# Fitting a nanobody to a PTS glucose transporter subunit

A glutamate on a helix, with a proline on one side and a second glutamate on the other, was the landmark of this binding site. The target was the PTS glucose transporter subunit IIB from Mycoplasmatota, possibly just one domain of it, and the binder was a nanobody of 120 residues. Every structure and every effect on binding described here came from a model's prediction, with nothing measured.

Target sequence: MNFKIKLKIVFLSIITLGFIWIKWSKESKNQGNTIYQSKKSGINVNRLLEYIGKDNIKHISNTSSRLVVEIINPEEIQIENIKKLGKVSGIMLNSKKLSIILNEYTSAVKEELELLRGK

Starting nanobody: QVQLVESGGGLVQAGGSLRLSCAASGSTISPNTMGWYRQAPGKQREVVATSSRRFGDYYADSVKGRFTISRDNDKNTVDLQMNNLKPEDTADYYCRAYQNSPSGPSRRYWGQGTQVTVSS

A model of the two together, with the target as the first chain:
């Protein structure tokens, strides 16, 4: 049950990436000089790592508001559990990348993720 | 309960080939993804190749064109054909399986590893 719904969600996620990117660019430009980053991650990063899979990560990068995780296997991403961590304003998954909108928490979450996975 | 058993490791000269095999033992396992990881001494474990039922095969850049992953869903086995081996391929190779559970915890399984040594 819901296989067709899961395919629909993946397809719609691909289509909406362009619209989400345009919206993020607009918001970032409008807030450029006033955006700051929290020193604290604001979420349970150990759980985030569990929901992604330590051995499922190739590379972690970020923008000012978005965490980008290059992944090996999208099937291992527990997307509903990531949404429940709090501070997650948006989430997109395709076959190669997991993108999470964390706004001011982005830099702290990235740093803690790298530390926990042994970087 | 579920065990992954690797075989096929050994010593080979550079330019040679090896075929690794991994079988999942246990009653009713049907992994979503099976694959191979490796760990060289003093390095972190890294992916080599994976085979997903939904997303197909993945290869690390360092092994593309030389290694081929294949999977037999009836036997729950995954093989790694390693051609044109190089000394930098020397490592312990680990079989890994991932099984998603919609109503319970997802499970990750590791084998005990098989040593591959490539001499120059």

Residues are numbered sequentially along each chain, without an antibody numbering scheme.

The landmark was the target's Glu75, flanked by Pro74 and Glu76, with Ile72 and Asn73 in the loop just before them. In the starting model, the binder's Thr33 and Ser52 hydrogen-bonded to Glu75, while its Arg54, Phe55 and Tyr98 lay against it. The binder's Arg96 and Arg108 formed salt bridges with Glu76, and its framework reached the target's Ile72 and Asp55. Each trial made replacements in the best design so far, the incumbent, and was compared with it.

Trial 1. Arg54Asn was strongly disfavored by the calculation. In the binder's CDR2, Arg54 had rested against the target's Glu75, and the variant could not be placed reliably on the target. Asparagine is shorter and uncharged, but the contacts alone did not explain so large a setback.

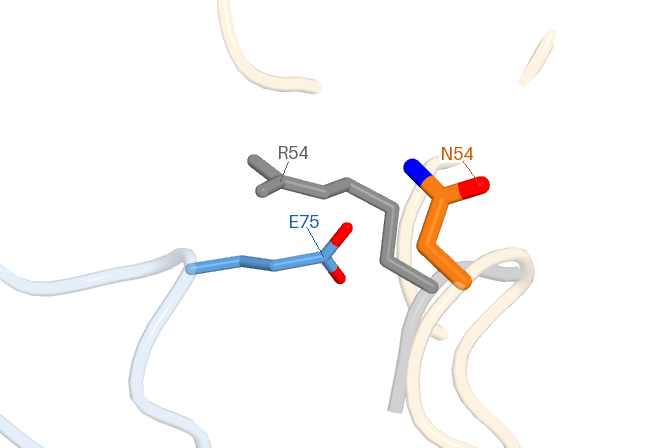
Arg54Asn laid onto the earlier design's pose near the target's Glu75, with the old side chain gray, the new one orange and target residues blue. Each close-up shows one of several predicted models, with close polar atoms joined by dashes; the description keeps to bonds found in a majority of the models.

Trial 2. The calculation also strongly disfavored Arg54Leu. Leucine offered a hydrocarbon surface in place of the arginine beside the target's Glu75, yet no dependable binding arrangement emerged. A purely nonpolar side chain may be a poor neighbor for that carboxylate.

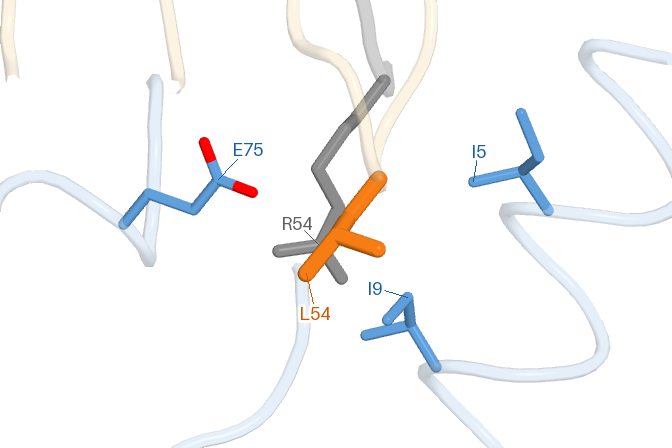
Arg54Leu with the target's Ile5, Ile9 and Glu75.

Trial 3. Ser52Asn+Arg108Val was disfavored. The binder's Ser52 had hydrogen-bonded to the target's Glu75, while Arg108 in CDR3 had paired with Glu76 and hydrogen-bonded to the backbone of Glu50. Valine can make neither arginine interaction, and asparagine needs more room than serine. The variant's placement was uncertain, and the blame could not be divided.

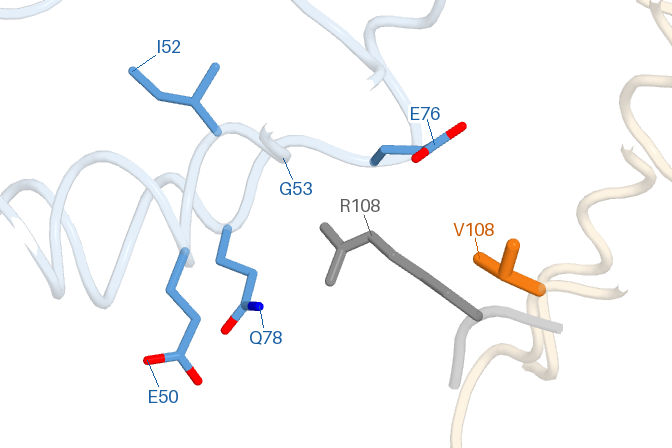
Arg108Val with the target's Glu50, Ile52, Gly53, Glu76 and Gln78.

Trial 4. Arg53His came out heavily disfavored. This CDR2 arginine had no consistent contact with the target, yet with histidine there the model found no convincing complex. No lost contact accounted for that, though loop shape or overall charge might have mattered.

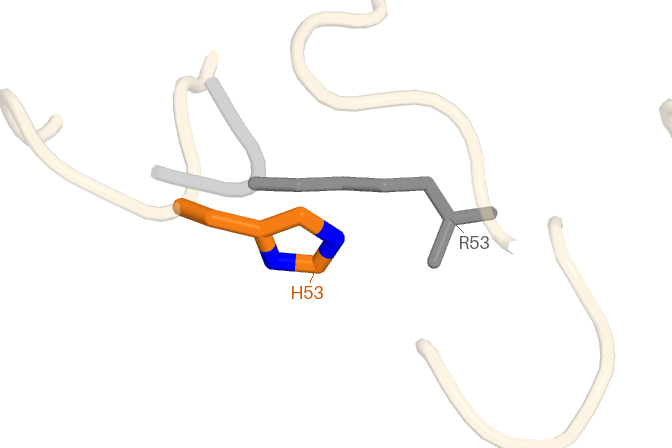
Arg53His, with no target residue close enough to be drawn.

Trial 5. Arg54Asn+Arg96Pro was strongly disfavored by the calculation. Besides changing the residue against the target's Glu75, it removed the CDR3 arginine that paired with Glu76 and put in a proline, which restricts the backbone. The complex was left unresolved. Since Arg54Asn alone had already fared badly, the proline's own cost remained unknown.

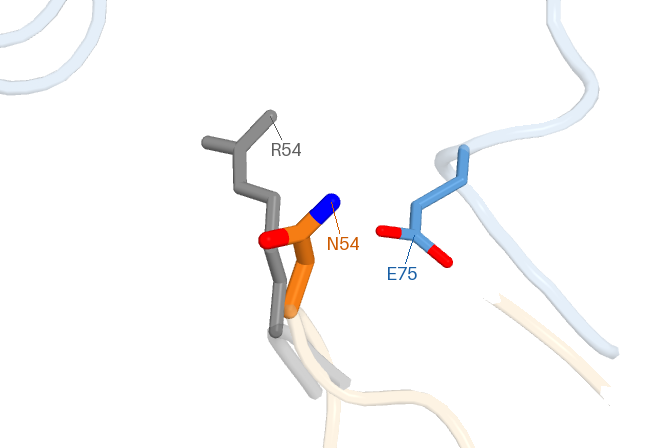
Arg54Asn laid onto the earlier design's pose, with the target's Glu75.

Trial 6. The calculation came down hard against Arg54Tyr+Tyr58Thr. The first replacement put a bulky ring where arginine had met the target's Glu75. The second removed a CDR2 tyrosine that had hydrogen-bonded to the target's Lys58 and leaned on both that lysine and Ile72. No trustworthy arrangement resulted, and either change could have been responsible.

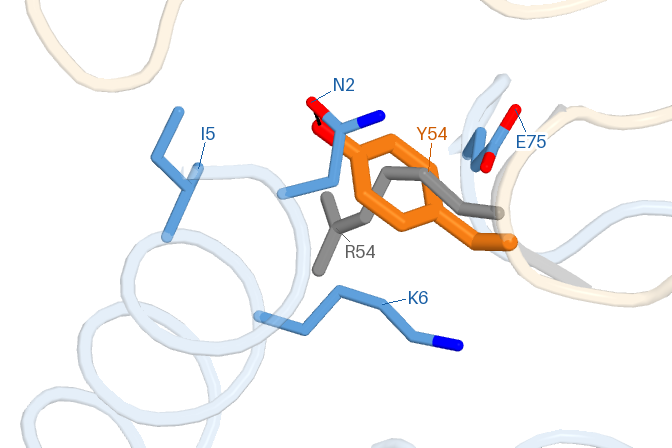
Arg54Tyr with the target's Asn2, Ile5, Lys6 and Glu75.

Trial 7. Arg108Leu was neither favored nor disfavored, so the starting design remained the incumbent. Leucine made no lasting contact, giving up the salt bridge to the target's Glu76 and the hydrogen bond to the Glu50 backbone. The binder's Thr33 also lost its bond to Glu75, and Tyr58 its packing against the target's Lys58. Arg108 was apparently dispensable here, perhaps because the binder's Arg96 still paired with Glu76.

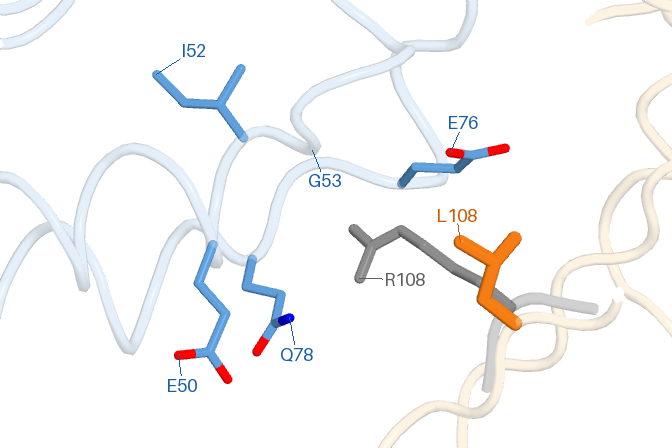
Arg108Leu with the target's Glu50, Ile52, Gly53, Glu76 and Gln78.

Trial 8. Asn32Tyr+Tyr98Lys was sharply disfavored. Asn32 in CDR1 had only grazed the target's Glu75, whereas Tyr98 in CDR3 had lain across Glu75 and Glu76. Lysine might seem a natural partner for those acids, but the variant had no reliable placement. Losing one ring, accommodating another, or both could have done the damage.

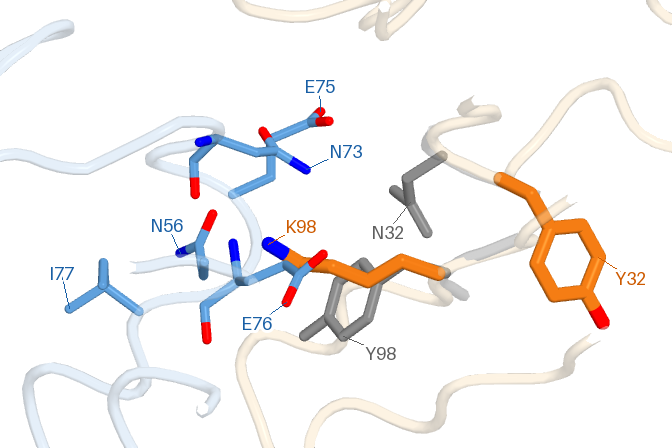
Asn32Tyr+Tyr98Lys laid onto the earlier design's pose, with target residues including Asn73, Glu75 and Glu76.

Trial 9. Thr33Ser was favored by the calculation and became the incumbent. In CDR1, threonine had hydrogen-bonded to the target's Asn73 and Glu75 and packed against Asn73. Serine kept the Asn73 bond and now rested against Glu75, which gained a backbone hydrogen bond with the binder's Arg54. In the framework, Tyr37 moved from the target's Asp55 to Ile72, and Gln44 lost its bond to the backbone of the target's Gly118. Removing a methyl group seems to have let the nanobody settle differently.

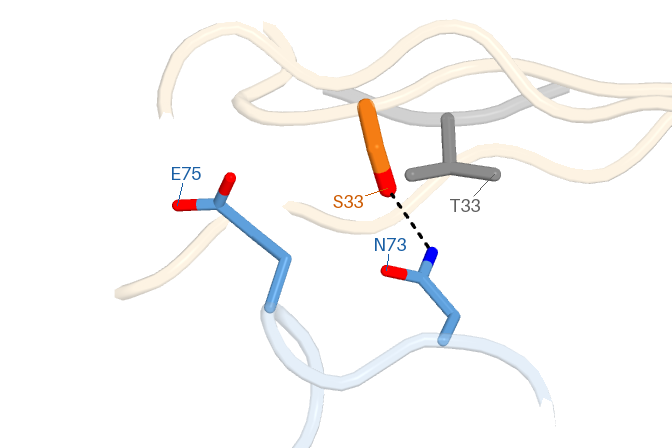
Thr33Ser with the target's Asn73 and Glu75.

Trial 10. The calculation disfavored Phe55Leu+Tyr98Phe. Both positions kept their partners, with the binder's Leu55 against the target's Pro74 and Glu75, and its Phe98 against Glu75 and Glu76. However, Ser33 no longer packed against Glu75, and Arg54 lost its backbone bond to it. Those were features gained in the previous trial, so one or both replacements may have loosened that fit.

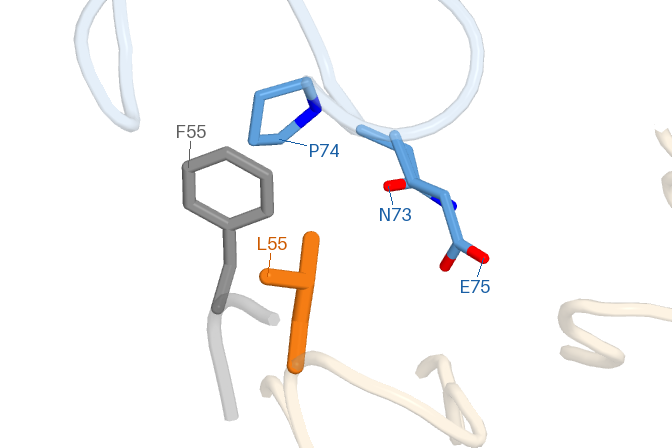
Phe55Leu with the target's Asn73, Pro74 and Glu75.

Trial 11. Arg54Asn, now alongside Ser33, left the calculation essentially indifferent and was not kept. Asparagine preserved the packing and backbone bond to the target's Glu75 and added a side-chain hydrogen bond, while the binder's Ser52 lost its own. That looked like an even trade. The same replacement had been very costly alongside Thr33, so its predicted effect depended on the residue in CDR1.

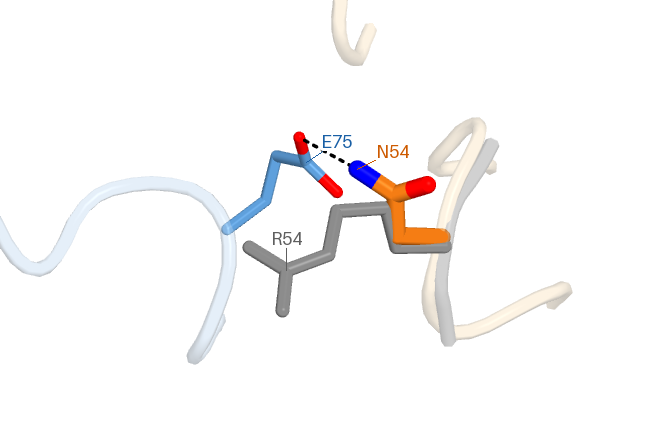
Arg54Asn with the target's Glu75.

Trial 12. Ser33Glu was strongly disfavored. Serine had bonded to the target's Asn73 and sat against Glu75, and with glutamate the model could not settle on a complex. A longer, negatively charged side chain probably met both crowding and repulsion near the target's Glu75 and Glu76.

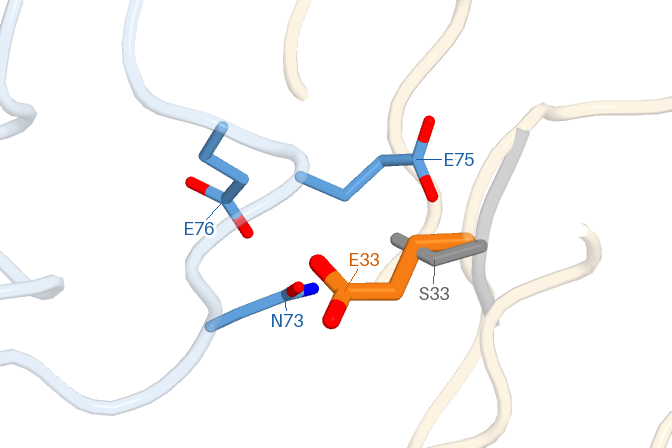
Ser33Glu laid onto the earlier design's pose, with the target's Asn73, Glu75 and Glu76.

Trial 13. Phe55Trp+Arg108Asn was heavily disfavored by the calculation. The binder's Phe55 had covered the target's Pro74 and Glu75, while Arg108 had paired with Glu76 and bonded to the backbones of Glu50 and Glu76. The variant's position was indeterminate. Tryptophan may have been too large, and asparagine could not supply a salt bridge, but neither was tested alone.

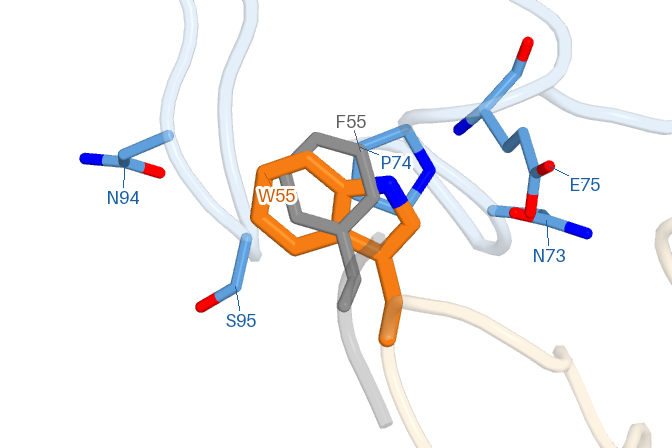
Phe55Trp with target residues including Asn73, Pro74 and Glu75.

Trial 14. The calculation favored Arg54Asn+Ser106Gly, and both replacements joined Ser33 in the incumbent. Asn54 again took over the hydrogen bond to the target's Glu75 from the binder's Ser52. In CDR3, Ser106 had only brushed the target's Gln78, but glycine made a backbone hydrogen bond with it, and the neighboring Pro105 came to rest on the target's Glu50 and Tyr51. Because Arg54Asn alone had been neutral on this incumbent, the gain pointed to glycine, at least in this pairing. Its flexibility may have let the loop lie closer.

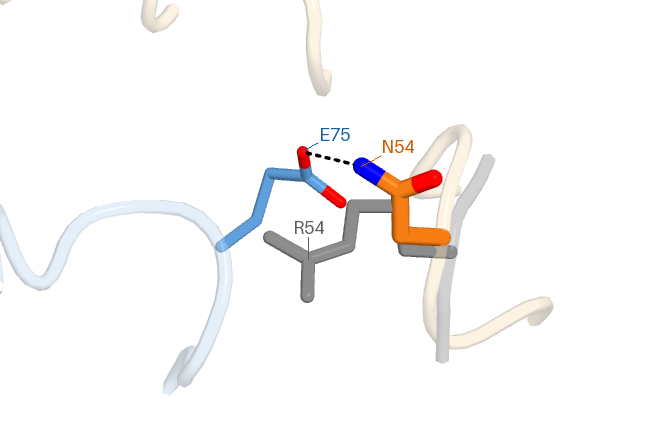
Arg54Asn with the target's Glu75.

Trial 15. Tyr58Asp was favored by the calculation and carried forward. By this stage, the binder's Tyr58 made only marginal contact with the target's Lys58. Aspartate formed a salt bridge with a different target lysine, Lys96. A ring that was doing little thus gave way to a complementary charge, which plausibly explains the gain.

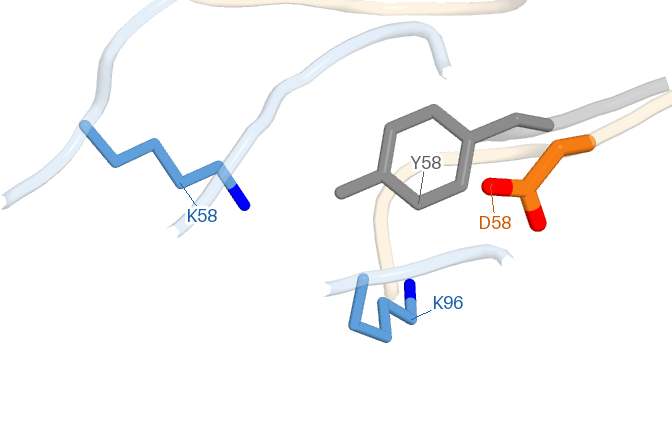
Tyr58Asp with the target's Lys58 and Lys96.

Trial 16. Arg108Tyr was strongly disfavored. Arginine had paired with the target's Glu76, bonded to the backbones of Glu50 and Glu76, and lain against Gly53. With tyrosine, no credible complex was predicted. Since leucine had been tolerated earlier, lost charge may not be the whole explanation. The rigid ring may have fitted poorly, or the rearranged CDR3 may have come to rely on arginine.

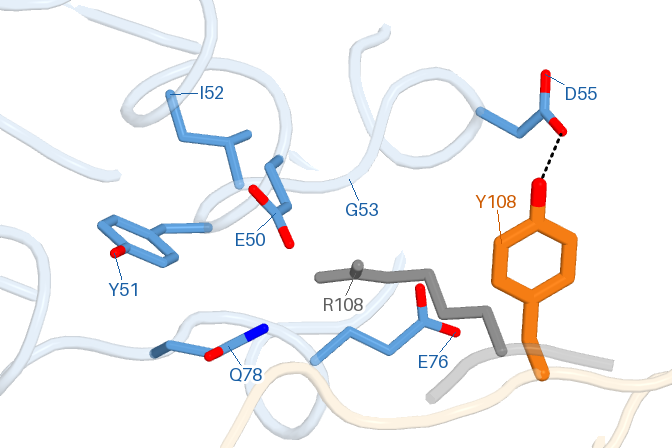
Arg108Tyr with target residues including Glu50, Gly53, Glu76 and Gln78.

The best design overall was the one from trial 15, carrying Thr33Ser+Arg54Asn+Tyr58Asp+Ser106Gly. The calculation strongly favored it over the starting nanobody, although its predicted interface was only moderately confident.

Final nanobody: QVQLVESGGGLVQAGGSLRLSCAASGSTISPNSMGWYRQAPGKQREVVATSSRNFGDDYADSVKGRFTISRDNDKNTVDLQMNNLKPEDTADYYCRAYQNSPSGPGRRYWGQGTQVTVSS

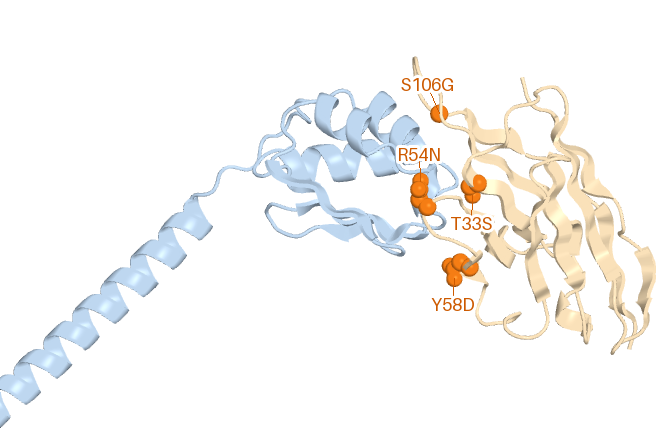
The whole final complex, with the target pale blue, the binder pale orange and the side chains that differ from the start as orange spheres.

The predictions favored a binder that closely surrounded the target's Glu75. That meant a small serine at binder position 33 to bond with Asn73, and either arginine or, once Ser33 was present, asparagine at 54. The binder's Phe55 covered Pro74 and Glu75, and its Tyr98 spanned Glu75 and Glu76. Both rings look worth keeping, though they were only ever changed in pairs with other replacements.

Around that center, the favored design met the target's Glu76 with arginines at 96 and 108, and the target's Lys96 with aspartate at 58. Glycine at 106 accompanied a backbone bond to the target's Gln78 and brought the binder's Pro105 against Glu50 and Tyr51. From the framework, Tyr37 and Val47 supplied nonpolar contact with the target's Ile72, and Trp110 lay against Asp55.

The predictions argued against glutamate at binder position 33, histidine at 53, tyrosine at 108 and, at least alongside Thr33, leucine or asparagine at 54. Overall, they favored compact polar side chains beside the target's Glu75, with positive charge facing Glu76 and negative charge facing Lys96.